A lysine on a β-strand stood out in the binding site of this target, an AB hydrolase-1 domain-containing protein from unclassified Mesotoga. It offered a charged tip, a hydrocarbon stem and an accessible backbone, and the starting nanobody engaged it through both CDR1 and CDR2. Nothing here was measured: every structure and effect is a prediction.

Target sequence, possibly one domain of the protein: MKNSVLAVIALLSTSLFAQDVPELYSAPVKKVQVGEIEMAYKVFGKGSPLLMIAGYGSPLESWDPYVVSALSKEFTVIVFDNRGIGRSTTSNATPSIELFAKGAADLVRTIGFEKVSVMG

Starting nanobody: QVQLVESGGGLVQAGGSLRLSCAASGRTSSIYGMGWFRQAPGKEREIVGAIRWEKGSTYYADSVRGRVTISRDYAQNTVYLQMNSLKPEDTAVYYCAAETIYTNLERTGEENFDYWGQGTQVTVSS

Structure prediction before any mutation:
Amino acid sequence: MKNSVLAVIALLSTSLFAQDVPELYSAPVKKVQVGEIEMAYKVFGKGSPLLMIAGYGSPLESWDPYVVSALSKEFTVIVFDNRGIGRSTTSNATPSIELFAKGAADLVRTIGFEKVSVMG
Amino acid sequence: QVQLVESGGGLVQAGGSLRLSCAASGRTSSIYGMGWFRQAPGKEREIVGAIRWEKGSTYYADSVRGRVTISRDYAQNTVYLQMNSLKPEDTAVYYCAAETIYTNLERTGEENFDYWGQGTQVTVSS
């Protein structure tokens, strides 16, 4: 790429980031006790609650920020670090899909949502 | 989940000052921001101002700019509204509100706040 084209792209990109930081990155992390562990999460957007469950081992920042931003226009998005991931702690409990699913369900209830839609 | 209790309302003469308090309890760790709203008789509820809970940055409506200050005691989960140079048109029920759903947008509408107090009456006499 030519230097002048790179400079224009860089200037536009810098301006966009400075003025329009995705909520996935700009929302402060919150932490809450869920059973024996402390879970990290973010809640943003407007609409029906939507719990986004990332792939195993993936922290909440692993989502595409533009996909999350689009969803946050129609949903109140809940993203989180599952047990042992990112800013969430873990316990001596044996890992299992059931344990992680229970953790996600318990998080939702603990932070004040009774019913949520789920995507993975 | 989050409970909000306002206090400090009452009768005050025009030109006077009043300080409102709002104590938050329950799941206060989930709070991203706090705001003050007011509703005068026969009018829609309107924002007075708001504060980002962790950073402490503030927003004020133009109608009160320069006459109010919002502050917080982070350790006591309490937000304050200091009102100076009060006018009869400031007579209203004042509501404390909390935001537990984050937004980048300016906090100008009540739809951004998901928990509300019962309100405290402020009456400014001439």

Numbering runs sequentially along each chain rather than following an antibody scheme. All substitutions were in the nanobody, and each round was compared with the best design so far, called the reference.

## Round 1: Positions 30 and 32

S30Q and Y32L, both in CDR1, made predicted affinity fall sharply. The binder's Ser30 had only grazed target Lys30, the lysine introduced above, and Tyr41. Its Tyr32, however, had hydrogen-bonded to the backbone of target Pro28 and Val43 while resting against Pro28 and Lys30. Leucine has no hydroxyl for such bonds, a plausible reason why the variant could not be placed reliably.

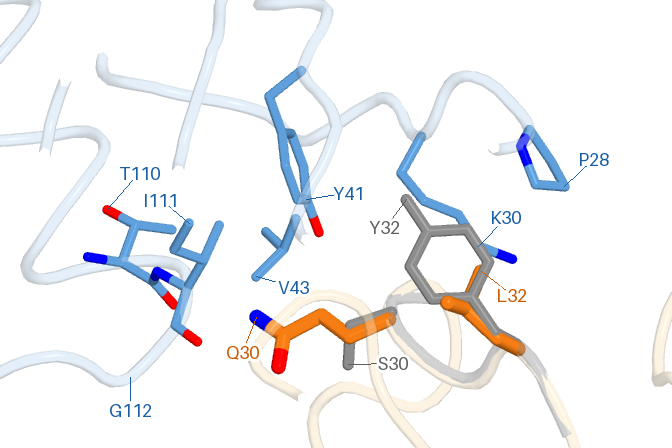
Y32L and S30Q are overlaid on the earlier pose near target Pro28, Lys30 and Val43, with old side chains gray, new ones orange and target residues blue. Dashes in these pictures mark polar contacts in a single prediction; the text counts only contacts that most of the models share.

## Round 2: Positions 31, 33 and 100

With I31Y and G33A in CDR1 and T100I in CDR3, the nanobody was predicted to bind much worse. Its Ile31 had made a backbone hydrogen bond to target Lys30, Gly33 had no consistent partner, and Thr100 had just brushed target Val43. The new pose was uncertain, and the old contacts did not explain the loss.

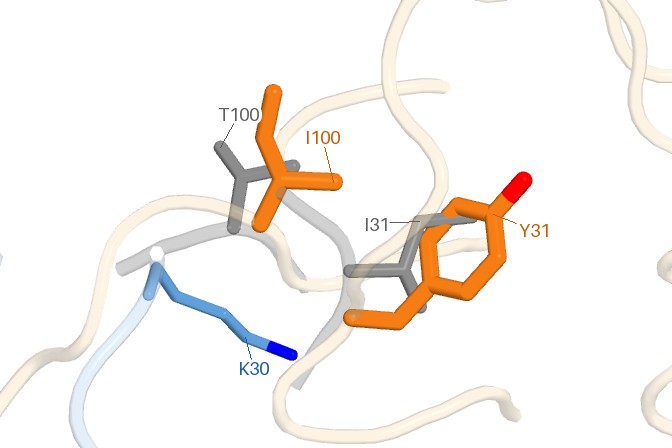
I31Y and T100I are superimposed on the earlier pose, with target Lys30 drawn.

## Round 3: Positions 30 and 32 again

The pair S30Y and Y32V was far inferior by the score. Like leucine, valine at binder position 32 could not reproduce the tyrosine's hydrogen bonds, and no dependable pose emerged. The bulky ring introduced at position 30 may also have contributed.

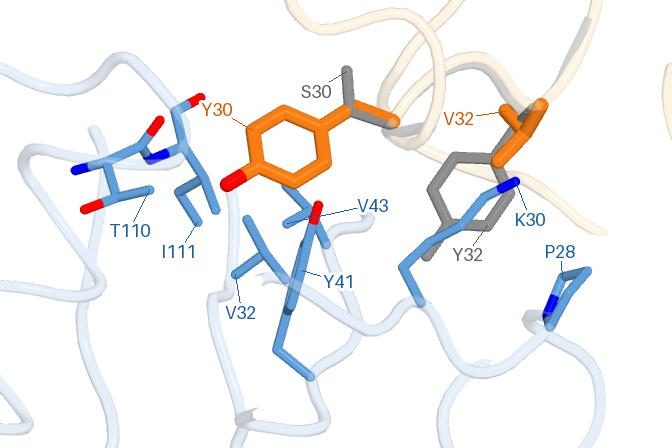
Y32V and S30Y are overlaid on the earlier pose beside target Pro28, Lys30, Tyr41 and Val43.

## Round 4: Positions 27 and 29

Predicted affinity decreased steeply after R27L and S29Q in CDR1. The binder's Arg27 had lain against target Thr110 and hydrogen-bonded to its backbone at the end of a helix, while Ser29 had made a backbone hydrogen bond to target Lys30. Leucine removed the arginine's donor groups, although either substitution could have caused the resulting uncertainty in the pose.

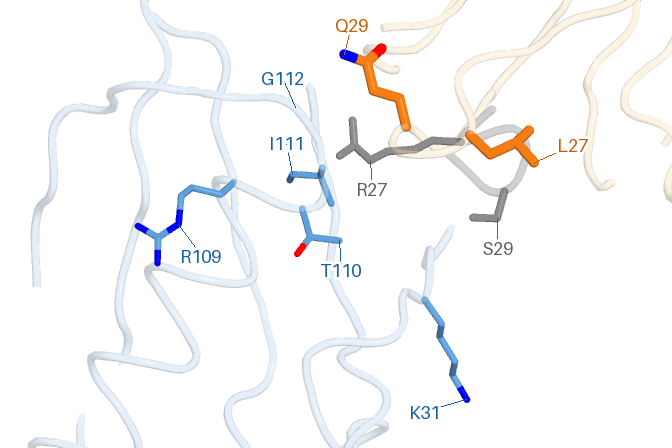
R27L and S29Q are shown with target Lys31, Arg109, Thr110 and Ile111.

## Round 5: Position 101

I101R, in CDR3, was predicted to bind far worse. The binder's Ile101 had nestled against target Val43, Phe44 and Thr76, a largely nonpolar strand surface. A long, charged arginine probably suited that patch poorly, and the model found no convincing placement.

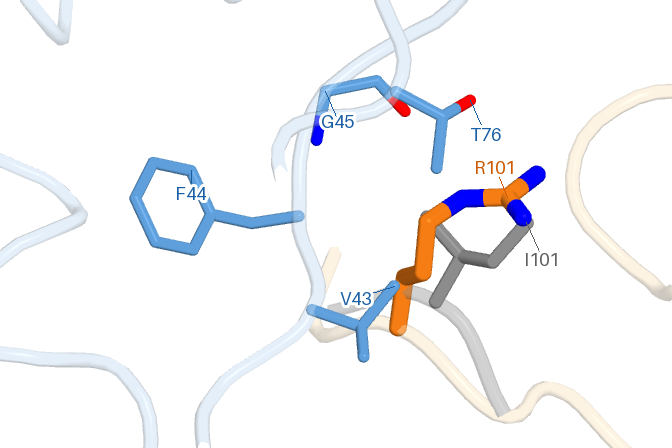
I101R is laid over the earlier pose next to target Val43, Phe44 and Thr76.

## Round 6: Positions 31, 32 and 102

Combining I31T, Y32L and Y102D brought a large fall in predicted affinity. In CDR3, Tyr102 had covered target Ser26, Ala27, Pro28 and Phe44, and its main chain had hydrogen-bonded with that of Val43. Aspartate put a small charged group in place of that ring, while the binder also lost Tyr32 and altered the residue whose backbone bonded to target Lys30. With no trustworthy pose, these effects could not be separated.

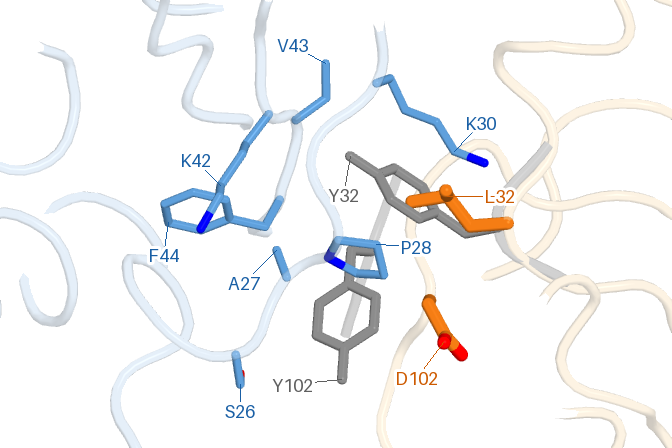
Y102D and Y32L are overlaid on the earlier pose among target Ser26, Ala27, Pro28, Val43 and Phe44.

## Round 7: Positions 31 and 101

The variant carrying I31W and I101K was markedly inferior by the score. Lysine, like arginine, brought a charge to the nonpolar patch around target Val43 and Phe44, which may explain why the pose became unreliable. Any effect of the large tryptophan in CDR1 remained unknown.

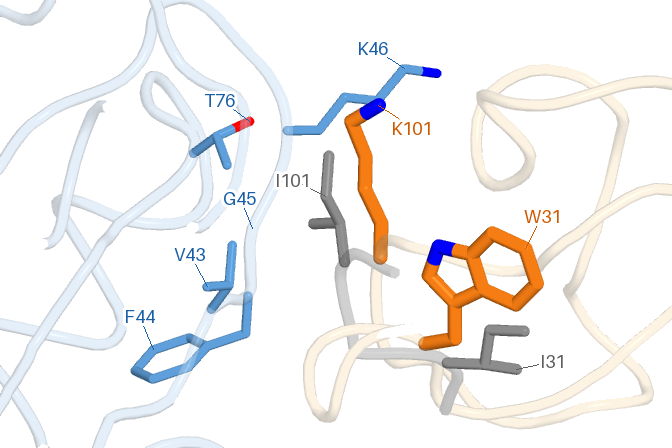
I101K and I31W are superimposed on the earlier pose, with target Val43, Phe44, Lys46 and Thr76 drawn.

## Round 8: Position 27

R27K decreased predicted affinity. Lysine kept the positive charge, yet the arginine's contact with target Thr110 gave way to an uncertain pose. Charge alone therefore seemed insufficient: arginine's flat guanidinium group may be better shaped to bond with the backbone at this helix end.

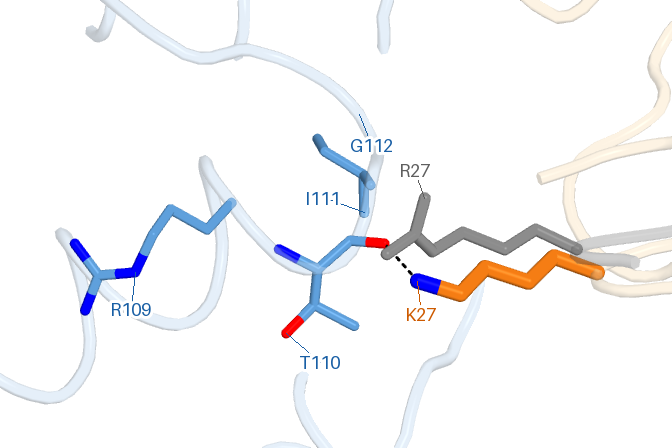
R27K is shown beside target Arg109, Thr110, Ile111 and Gly112.

## Round 9: Position 54

After E54Y in CDR2, the design was predicted to bind much worse. The binder's Glu54 had formed a salt bridge with target Lys30, which neutral tyrosine cannot make. The variant had no well-defined placement, suggesting that this charge pair helped anchor the nanobody.

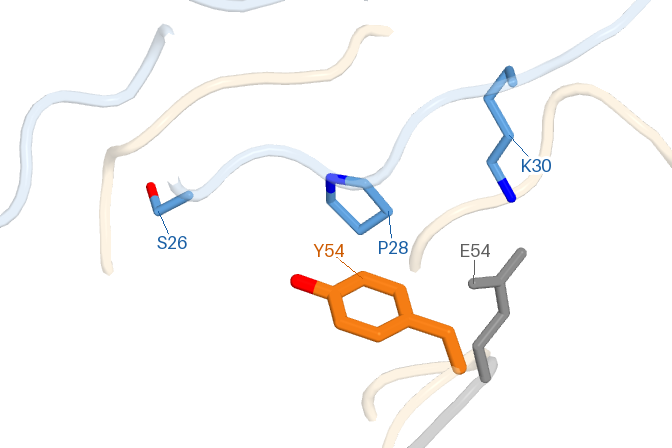
E54Y is overlaid on the earlier pose near target Ser26, Pro28 and Lys30.

## Round 10: Positions 31, 100 and 101

I31Y, T100I and I101V together raised predicted affinity, and this design became the reference. The binder's Tyr31 kept the backbone bond to target Lys30, and Val101 still met target Val43, Phe44 and Thr76. Where threonine had hardly reached Val43, the more hydrophobic Ile100 settled against target Gly112 and Phe113.

Elsewhere, binder Ser30 gained contact with target Ile111, Tyr102 lost touch with target Ser26 and Phe44, and Asn104 lost its bond to the target's Val21 backbone. Round 2 had shared I31Y and T100I, so the smaller valine may have made room for them, although the absence of G33A was another difference.

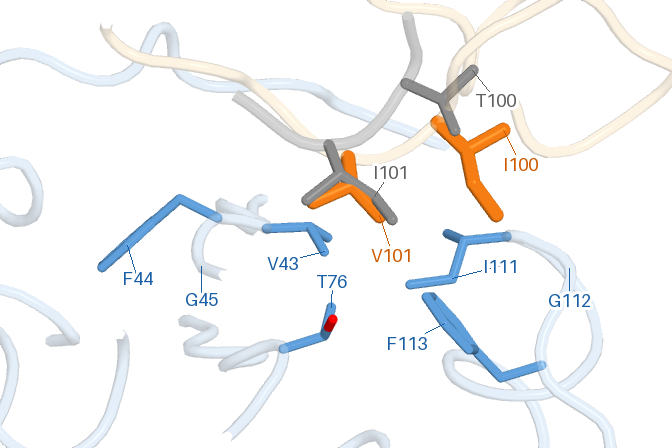
I101V and T100I are shown against target Val43, Phe44, Thr76, Gly112 and Phe113.

## Round 11: Positions 29, 32 and 102

S29E, Y32L and Y102W left the nanobody far inferior by the score. Once more, removing the binder's Tyr32 coincided with an unresolved pose. Glutamate also added charge where Ser29 had bonded to target Lys30 through the backbone, and tryptophan enlarged the ring that had rested on target Ala27 and Pro28, so no single cause could be assigned.

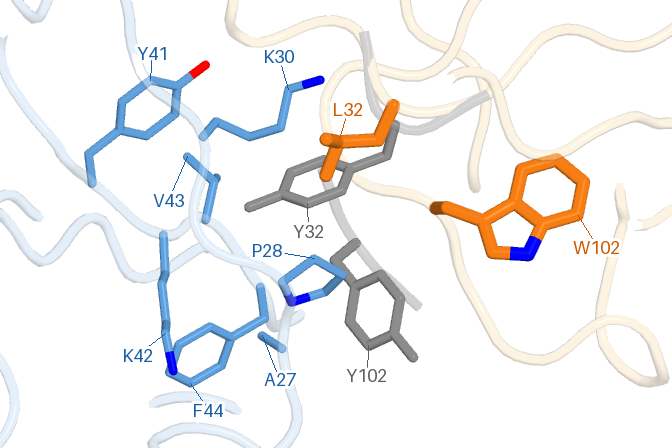
Y32L and Y102W are laid over the earlier pose near target Ala27, Pro28, Lys30 and Val43.

## Round 12: Position 100

Predicted affinity dropped steeply with I100D. The binder's isoleucine had presented hydrocarbon to target Gly112 and Phe113. A carboxylate there would probably shed water without finding a compensating partner, and the variant could not be positioned with confidence.

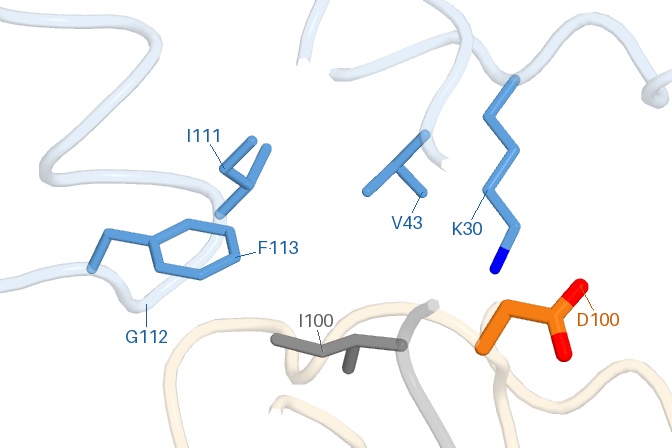
I100D is shown with target Val43, Ile111, Gly112 and Phe113.

## Round 13: Positions 55 and 112

With K55E in CDR2 and N112D in CDR3, predicted affinity increased greatly, and both were carried forward. The binder's Asn112 had only skimmed target Lys46, whereas Asp112, similar in size but charged, formed a salt bridge with it. Binder Ser30 also gained a hydrogen bond to the target's Ile111 backbone, and Tyr32 came to rest against target Val43.

Neither residue at binder position 55 touched the target consistently, though the charge reversal may have suited this lysine-rich site from a distance. The new salt bridge was the most visible explanation, but neither substitution was tested alone.

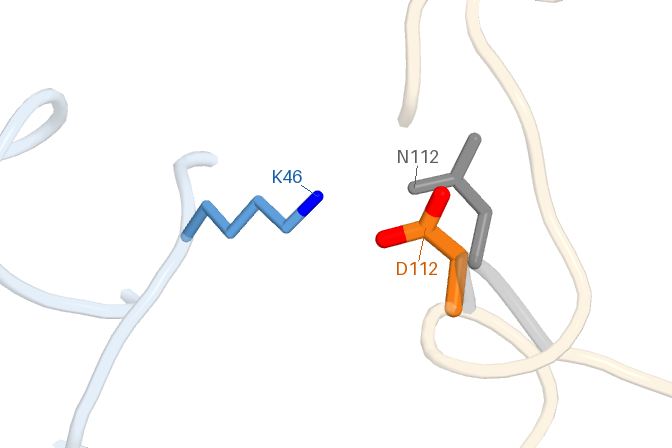
N112D is shown with target Lys46.

## Round 14: Positions 29 and 30

The S29N and S30F variant was predicted to bind worse. The binder's Asn29 preserved the backbone bond to target Lys30. Its Phe30 still touched target Ile111 but lacked serine's hydrogen bond to that residue's backbone, a possible source of the decline.

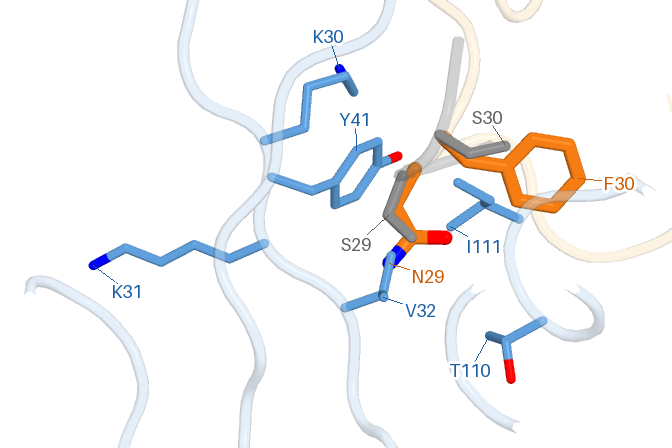
S30F and S29N are shown near target Lys30, Tyr41, Thr110 and Ile111.

## Round 15: Position 33

G33A alone proved superior by the score and joined the reference. Neither glycine nor alanine kept up any contact with the target, so the interface did not explain the gain. Alanine restricts backbone motion and may have steadied CDR1 beside the binder's Tyr32. All of round 2's substitutions were now present, showing how much their effect depended on the rest of the sequence.

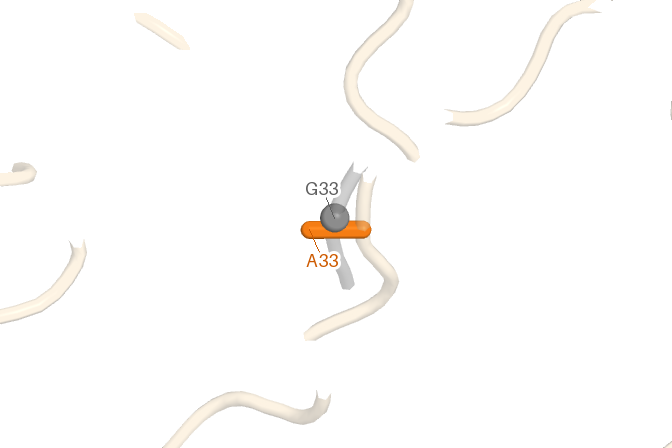
G33A is shown with no target residue close enough to be drawn.

## Round 16: Position 100 again

The reversion I100T made predicted affinity fall. Threonine gave up the contact with target Gly112 and Phe113 and merely brushed Val43. The binder's Arg27 and Ser30 also lost their hydrogen bonds to the backbone of target Arg109 and Ile111, respectively. This isolated a benefit of isoleucine, whose nonpolar bulk may have helped seat CDR1 as well.

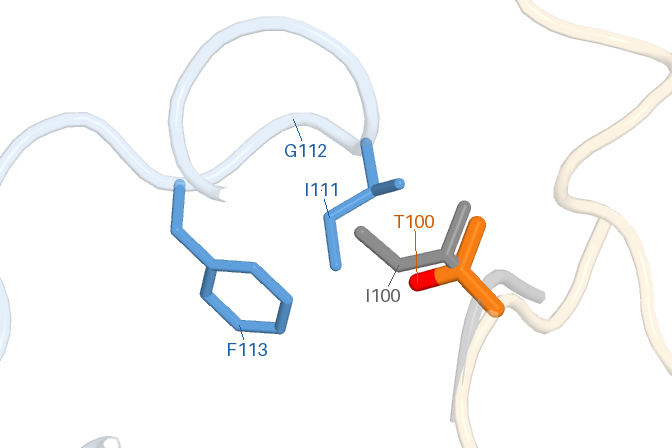
I100T is shown beside target Ile111, Gly112 and Phe113.

## Round 17: Positions 29 and 101

S29Y with V101I was predicted to bind far worse. The binder's Ser29 had made a backbone bond to target Lys30 and Val101 had fitted against target Val43, Phe44 and Thr76, but the variant had no reliable pose. Adjacent isoleucines at binder positions 100 and 101, also present in round 2, may have crowded each other, though the new tyrosine could equally have been responsible.

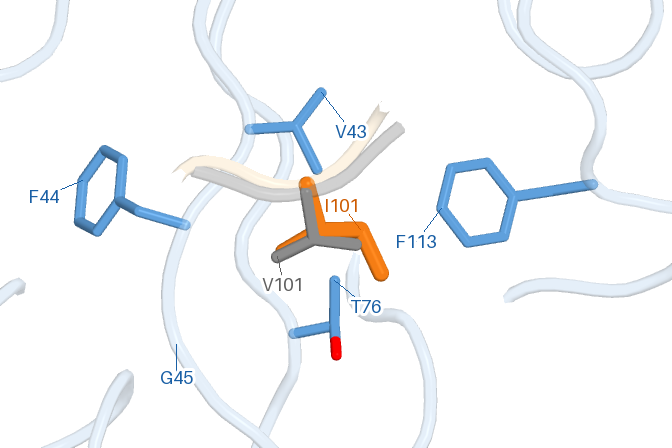
V101I is shown with target Val43, Phe44, Thr76 and Phe113.

## What the predictions favor

The best design came from round 15 and carried I31Y, G33A, K55E, T100I, I101V and N112D. It was predicted to bind far better than the starting nanobody, with a confidently modelled interface.

Final nanobody: QVQLVESGGGLVQAGGSLRLSCAASGRTSSYYAMGWFRQAPGKEREIVGAIRWEEGSTYYADSVRGRVTISRDYAQNTVYLQMNSLKPEDTAVYYCAAEIVYTNLERTGEEDFDYWGQGTQVTVSS

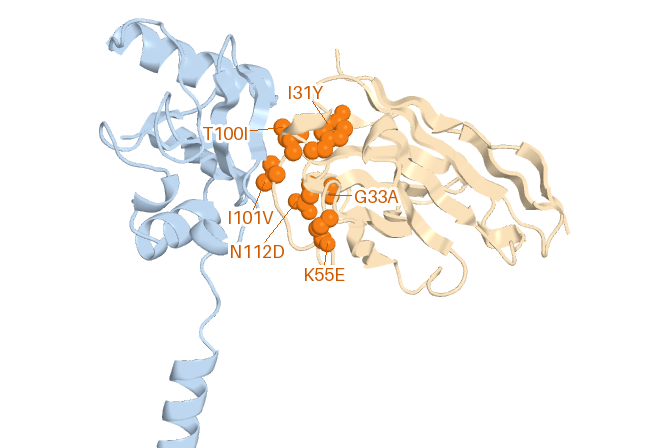
The whole final complex is shown with the target pale blue, the binder pale orange and the side chains that differ from the start as orange spheres.

The predictions favor acidic partners for the target's lysines: binder Glu54 for Lys30, and binder Glu111 and Asp112 for Lys46. On the target's nonpolar surface they favor aliphatic side chains, with Ile100 against Gly112 and Phe113 and the smaller Val101 against Val43, Phe44 and Thr76. Charged residues at either of these binder positions are best avoided.

The target's exposed backbone calls for well-placed hydrogen-bonding groups. Binder Arg27, preferred over lysine, reached target Arg109 and Thr110, and the small Ser30 reached Ile111, while the main chain at binder positions 29 and 31 held target Lys30. Binder Tyr32 and Tyr102 each lay against target Pro28 and bonded to the Val43 backbone, and Ala33 was preferred over glycine despite making no steady contact. Every variant that replaced either tyrosine, or enlarged Ser29 or Ser30, was predicted to bind worse. Those changes always came with others, but the evidence favors leaving these residues in place.